The target was a DsrE family protein from a Saprospiraceae bacterium, possibly a single domain of the full protein.

Target sequence: MNKSCYLLPLVILLYLTTAGYGQDIKHGPGPAIPTEGAVYYGYQPQHTVDTTMHYRVVFDIHAGEQNPDQINLLLNSIARFINLHTRYGVPLDHLHVAGVFHGSAGKDALNDAAYQERFGMPNPNTNLMHELKDAGVELFLCGQTAYSRGLQPSTLNPAVQLGLSAMTILTEYQQKGYALIRF

The binder was a 68-residue minibinder, which started from this sequence: DEAEEAMERFLRYMKEYGGATDEEVDEFANIEDEEERRRVMRWYLSKFRSAGVTSAQLRRDVYPIFRQ

Predicted starting complex, target first:
Amino acid sequence: MNKSCYLLPLVILLYLTTAGYGQDIKHGPGPAIPTEGAVYYGYQPQHTVDTTMHYRVVFDIHAGEQNPDQINLLLNSIARFINLHTRYGVPLDHLHVAGVFHGSAGKDALNDAAYQERFGMPNPNTNLMHELKDAGVELFLCGQTAYSRGLQPSTLNPAVQLGLSAMTILTEYQQKGYALIRF
Amino acid sequence: DEAEEAMERFLRYMKEYGGATDEEVDEFANIEDEEERRRVMRWYLSKFRSAGVTSAQLRRDVYPIFRQ
Repeated sequence: MNKSCYLLPLVILLYLTTAGYGQDIKHGPGPAIPTEGAVYYGYQPQHTVDTTMHYRVVFDIHAGEQNPDQINLLLNSIARFINLHTRYGVPLDHLHVAGVFHGSAGKDALNDAAYQERFGMPNPNTNLMHELKDAGVELFLCGQTAYSRGLQPSTLNPAVQLGLSAMTILTEYQQKGYALIRF
Repeated sequence: DEAEEAMERFLRYMKEYGGATDEEVDEFANIEDEEERRRVMRWYLSKFRSAGVTSAQLRRDVYPIFRQ
């Protein structure tokens, strides 16, 4: 046996050890929802994503953060859904997403002027709602919440529509084939 | 690089559209805590929109810093 035979196995071993070093798990927002919706990505799930599927999802945004300088985490879950699935190859136009604010989340649907009046600061969710609208997301405020909590419909963020109620929106979307997500 | 360009654009927008002083720009540039930095960034996004910065301008010039 010559010295070249020993060098070949060593080179293969080095490639195997470096090639097997998988450290590509990343965490970050975007690109579809560019400033929020940070997700972990780069891993290979055992259940593969069906990139041809049309996802229809209605999010129940039933609660907001008590601290008024915090973004709504349930609203952010919509951004996470979109960013995660688009990063895994689902086209954005296959993602049909709606959300309805109600309960303590109602305040998060206000425009900046109304939020400033109530809390002394602009709404931290304003830009996220604009990005979601630009991505085709339909956002609603429960009309029962609006009137029970004194949220004037004329003071909603432009991305938000007034609905009759959260019950109405959730029921109608599910009857149109939307899956319900409530975290 | 992309990160440096994104930061420079954001700092320019802070002064041109956000009403930031040189001191406020320096304070922002030195924020180390990611959560605090993002809260300040959201505050200035609100200011930019109030000053009439369009969604197209935000996508081109501002949003990239959020991905850095």

The site on the target combined a helical surface (D112, T126, N127, H130, E131, D134) with loops (P29, P34–E36, D69–I71, P122–P124), making it rich in both acids and prolines. The binder faced it with helices 3 and 4. All structures and outcomes here come from computation, and no affinity was measured. Each variant was built from, and compared with, the best design up to that point, called the working design.

## Variant 1: R39A and W43R

Together, R39A and W43R in helix 3 were predicted to be beneficial. The binder's R39 had rested against target D69, and W43 against target P122. Afterward, A39 only grazed D69, while R43 formed a salt bridge to it and kept the proline contact. Elsewhere, binder Y63 stopped packing against target N127. Arginine plausibly suited position 43 by offering both a charged tip and a nonpolar stem, though neither substitution can be credited alone. Both entered the working design.

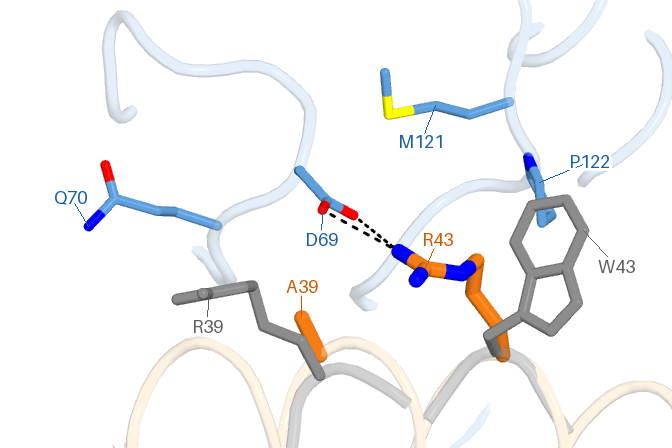
W43R and R39A near target D69 and P122, with old side chains in gray, new ones in orange and target residues in blue. These views use one predicted model apiece and draw its polar contacts as dashes; the text follows the consensus of the predictions, so the two can differ.

## Variant 2: R49E

R49E, in helix 3, was predicted to be strongly deleterious. The arginine had hydrogen-bonded to target N127 and H130 and leaned against the histidine. With glutamate, the binder could not be placed reliably. A likely reason was that it swapped a hydrogen-bond donor for a negative charge on an already acidic surface.

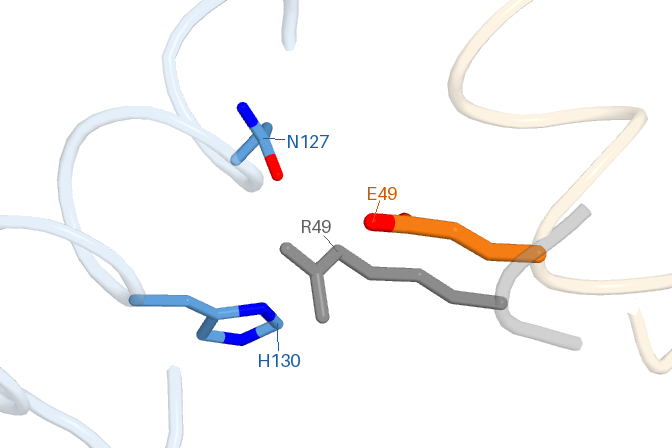
R49E with target N127 and H130.

## Variant 3: R38K and Y63V

The prediction for R38K with Y63V was neutral. In helix 3, R38 had hydrogen-bonded to the backbone of target T35 and paired with E36, whereas lysine held no lasting contact. In helix 4, Y63 had covered target P34 and T35, but valine reached only P34. Binder L45 picked up a contact with T35, perhaps compensating in part. Neither substitution was kept.

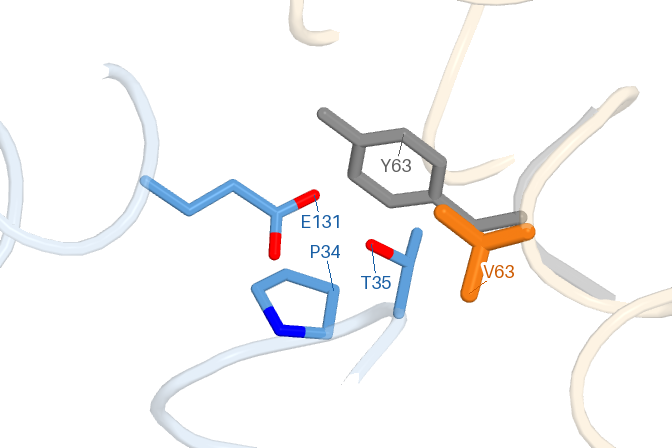
Y63V with target P34, T35 and E131.

## Variant 4: N30A and R38K

Pairing N30A with R38K also came out neutral in the prediction. Position 30, in helix 2, had no persistent contact with the target as either residue. K38 again lost the arginine's links to target T35 and E36, while binder Y63 gained a hydrogen bond to target E131. Those links therefore seemed dispensable, although the accompanying changes could have masked a cost. The working design stayed as it was.

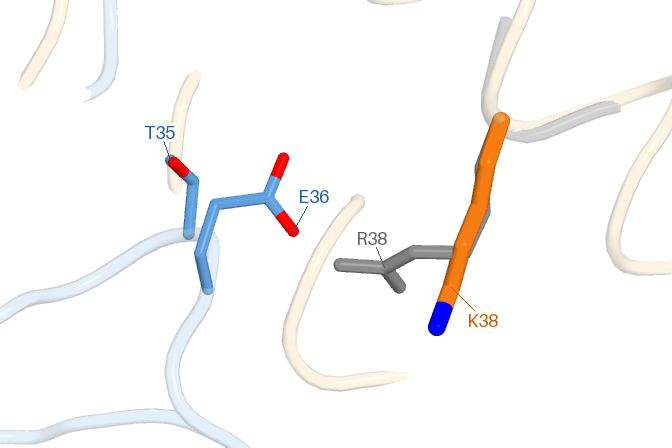
R38K with target T35 and E36.

## Variant 5: Y63R

Y63R was predicted to be highly deleterious. Where tyrosine had lain against target P34 and T35, arginine touched P31 and P34 and came close to target R87. Repulsion between the two arginines may explain why the binder shifted. The new pose brought binder L45 to target T35, and binder R49 and S55 to target D134, but these gains did not rescue the variant.

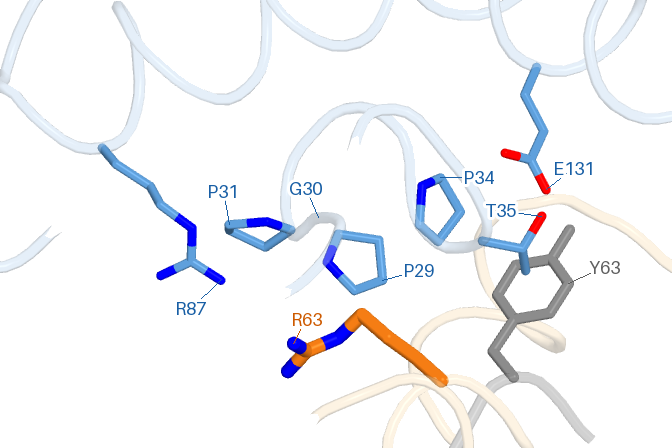
Y63R with target P31, P34, T35 and R87.

## Variant 6: R43V and F66L

The combination of R43V and F66L had a strongly deleterious predicted effect. R43 had engaged target D69 and P122, and F66, in helix 4, had rested on target T35. The variant had no dependable pose. Valine cannot form a salt bridge and leucine lacks phenylalanine's broad ring, so either change, or both, could have been responsible.

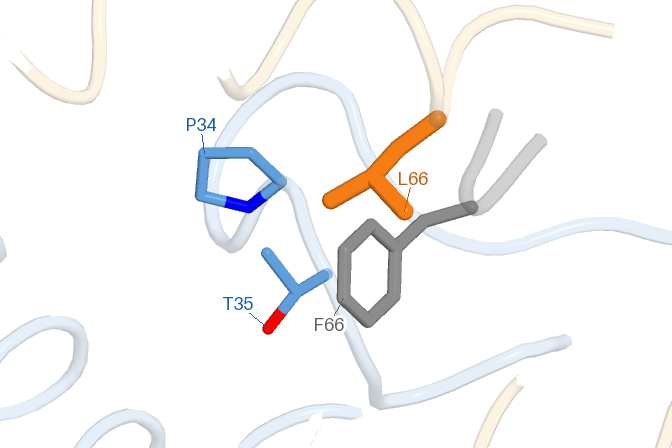
F66L with target P34 and T35.

## Variant 7: R43H

R43H was predicted to be deleterious. The salt bridge to target D69 disappeared, and histidine only brushed P122. A new backbone hydrogen bond between binder R42 and target N127 did not make up the difference. Shorter and mostly uncharged, histidine was probably a poor partner for the aspartate.

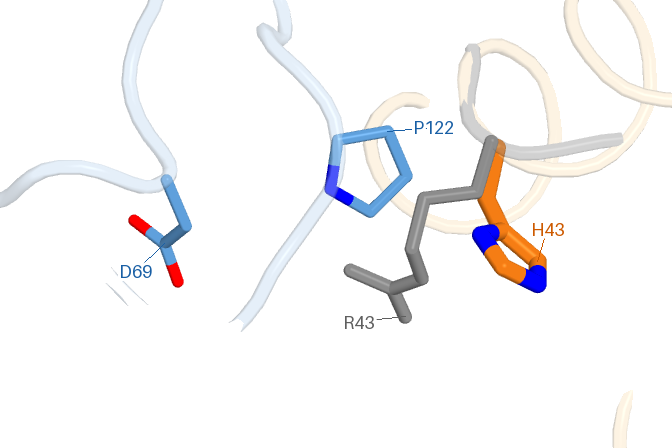
R43H with target D69 and P122.

## Variant 8: A39E

For A39E, the prediction was strongly deleterious. Alanine had made only slight contact with target D69, but glutamate put a second negative charge beside it. The binder moved, and its R43 lost the salt bridge to D69. A position that contributed little could apparently still do harm by disturbing a neighbor's interaction.

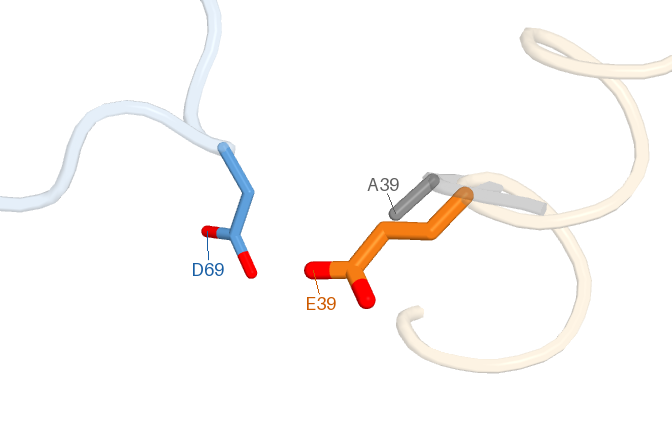
A39E with target D69.

## Variant 9: R67N

R67N, near the end of helix 4, was predicted to be neutral. Arginine and asparagine both sat against target P29, suggesting that this contact needed neither a long side chain nor a positive charge. The substitution was not carried forward.

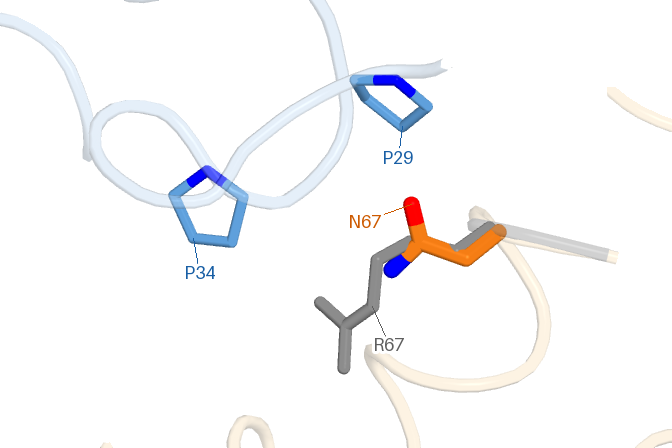
R67N with target P29 and P34.

## Variant 10: R67S

The predicted effect of R67S was beneficial. Arginine's packing against target P29 gave way to only glancing contacts between serine and P29 and P34. The contacts do not explain the gain, though a very small residue may have fitted beside these prolines more easily than arginine or asparagine. S67 joined A39 and R43 in the working design.

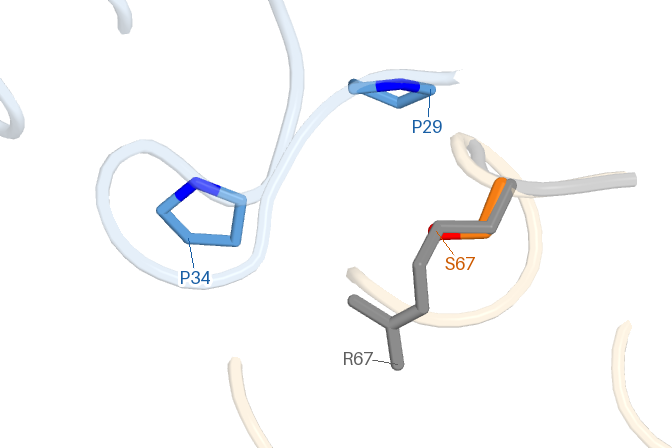
R67S with target P29 and P34.

## Variant 11: R49E

Made in the updated working design, R49E was again predicted to be strongly deleterious. This time a pose emerged, in which glutamate merely skimmed target T126 and N127. Arginine's hydrogen bond to N127 and its packing against H130 were both gone, supporting the inference that an acid was ill suited to this patch.

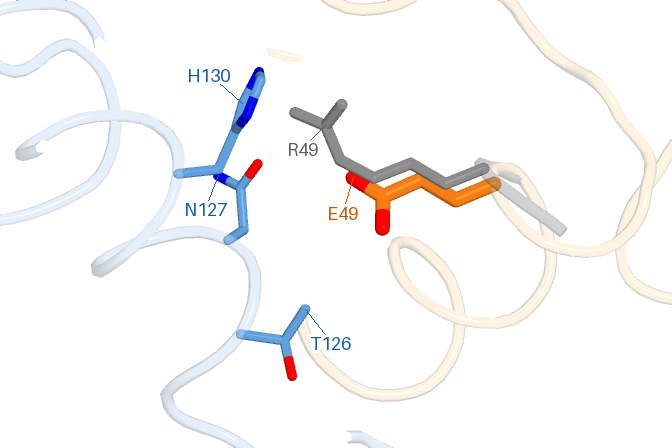
R49E with target T126, N127 and H130.

## Variant 12: S46K

S46K, in helix 3, was predicted to be severely deleterious. Serine had hydrogen-bonded to target D112 and nestled against P122. Lysine formed a salt bridge with D112 and touched T126 and N127, but the binder shifted. It gained links to target N127 and D134, while its R38 lost target T35 and E36 and its R42 lost target I71. Lysine's charge matched the site, but it was probably too long to fit without displacing the helix.

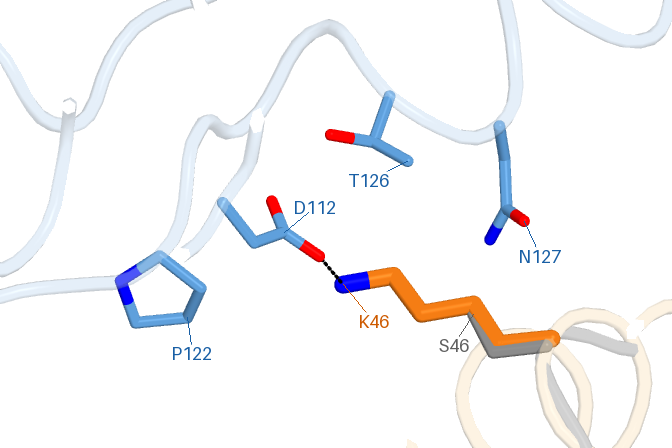
S46K with target D112, P122, T126 and N127, with the old binder laid onto the new pose.

## Variant 13: Y63V

On its own, Y63V was predicted to be deleterious. In this working design, tyrosine spanned target P34, T35 and E131 and hydrogen-bonded to N127. Valine retained only P34. The same substitution had been neutral alongside R38K in variant 3, when tyrosine made fewer contacts, so its cost seemed to depend on the surrounding design.

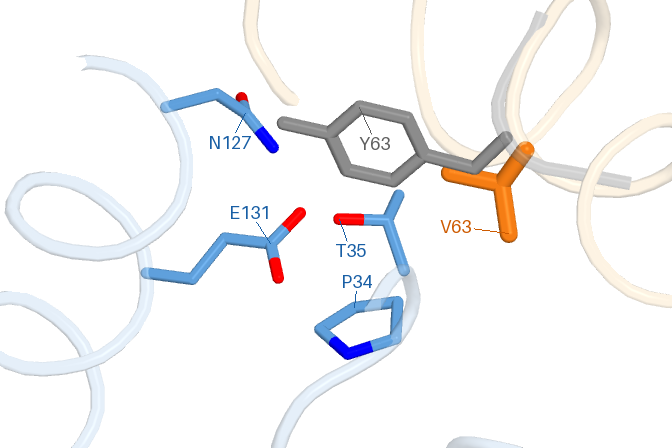
Y63V with target P34, T35, N127 and E131.

## Variant 14: R43N

R43N gave a deleterious prediction. Asparagine lost the salt bridge to target D69 and made only faint contact with P122, while binder R42 came away from target P124. As with histidine, a polar side chain seemed insufficient without arginine's reach and charge.

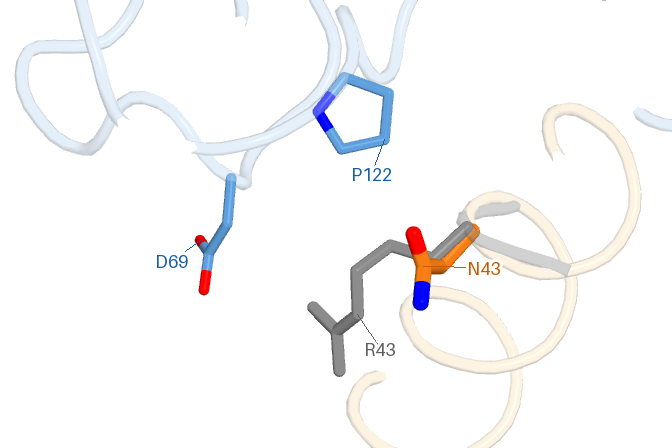
R43N with target D69 and P122.

## Variant 15: R49L

R49L was predicted to be neutral. Leucine kept the packing against target H130 but could not hydrogen-bond to N127. The binder shifted: its R43 traded target D69 for P122, its S46 traded P122 for T126, its R42 left P124, and its S55 bonded to D134. These changes apparently balanced out, suggesting that position 49 did not require a positive charge. Leucine was not adopted.

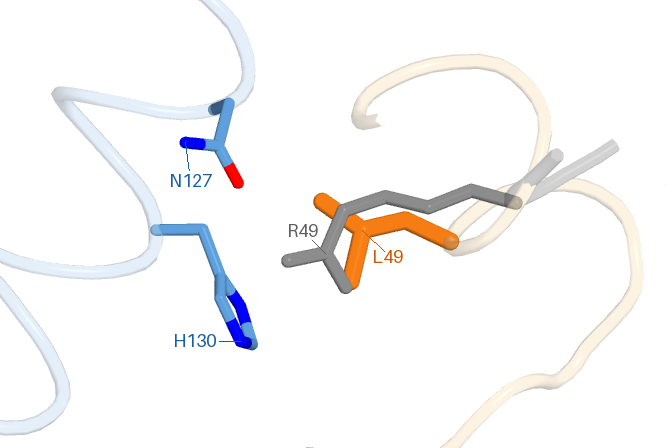
R49L with target N127 and H130.

## Variant 16: R49H

R49H was predicted to be strongly beneficial. Histidine preserved arginine's hydrogen bond to target N127 and its contact with H130, and additionally packed against N127. Its compact, polar ring may have combined a snug fit with hydrogen bonding in a way that arginine, leucine and glutamate could not. H49 became part of the working design.

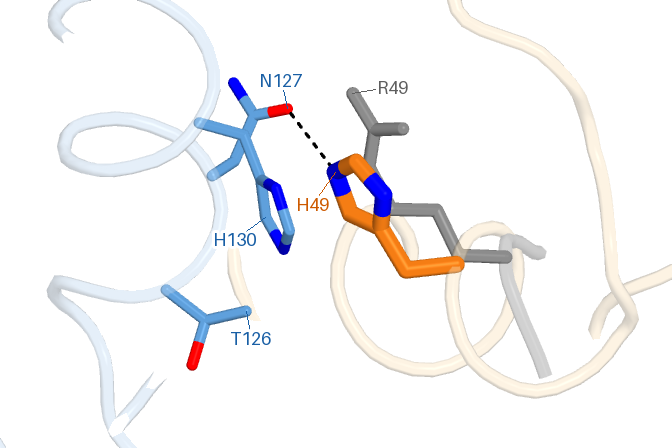
R49H with target T126, N127 and H130.

## Variant 17: L45T

The prediction marked L45T, in helix 3, as strongly deleterious. Both side chains touched target N127, although the neighboring binder residue S46 lost its contact with target P122. That modest change does not fully explain so large an effect. Threonine offers less nonpolar surface and is less favorable in helices, either of which could have contributed.

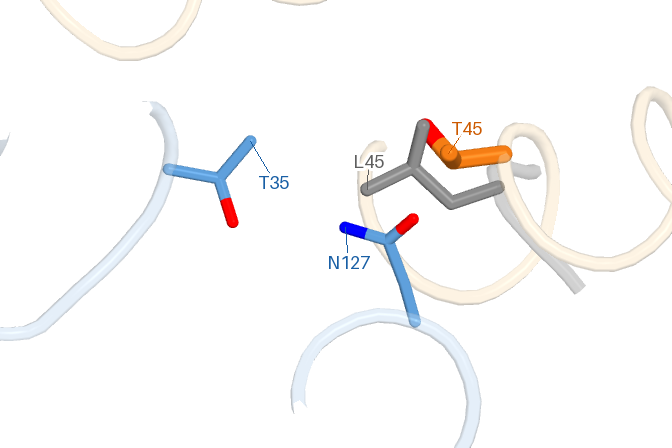
L45T with target T35 and N127.

## Variant 18: R42S and F66L

R42S together with F66L was predicted to be highly deleterious. In helix 3, R42 had formed a salt bridge with target E36 and lain along I71 and P124, while F66 had contacted target T35. No reliable pose remained. Serine lacks arginine's charge and length, but F66L was also present in the other double variant that lost its pose, so the blame could not be assigned.

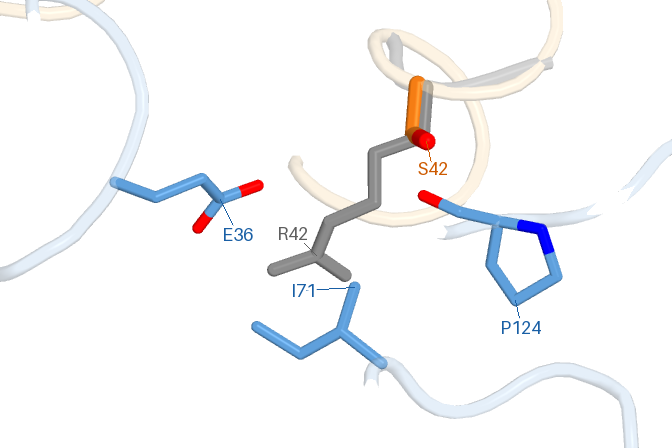
R42S with target E36, I71 and P124, with the variant laid onto the earlier design's pose.

## What this target wants from a binder

The best design overall was variant 16, carrying R39A, W43R, R49H and R67S. It was predicted to be a large improvement on the start, with a confidently modelled interface.

Final sequence: DEAEEAMERFLRYMKEYGGATDEEVDEFANIEDEEERRAVMRRYLSKFHSAGVTSAQLRRDVYPIFSQ

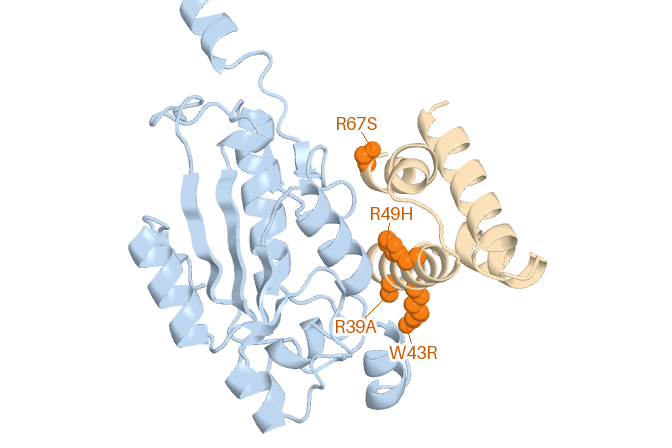
The final complex, with the target in pale blue, the binder in pale orange and side chains that differ from the start as orange spheres.

Along helix 3, the predictions favored arginine at 43 to reach target D69 and P122, and histidine at 49 to fit against target N127 and H130. Between them, they preferred leucine at 45 beside target N127 and a small serine at 46 bonding to target D112. Binder R42 linked target E36, I71 and P124, though it was never changed alone. R38 contacted the target's T35 backbone but appeared replaceable by lysine in paired substitutions.

Along helix 4, the predictions favored tyrosine at 63, spanning the target's P34–T35 loop and the helix bearing N127 and E131, and a small serine at 67. Binder F66 rested on target T35 and seemed prudent to keep, although its own contribution was not isolated. Binder S55 and R59 engaged target D134 in the final model but were never varied.

The predictions disfavored acids at binder positions 39 and 49, shorter or uncharged replacements at 43, and threonine at 45. Positive charge was no general remedy for this acidic site, since lysine at 46 and arginine at 63 each moved the binder at a large predicted cost. The favored side chains matched both the chemistry of their target neighbors and the space available.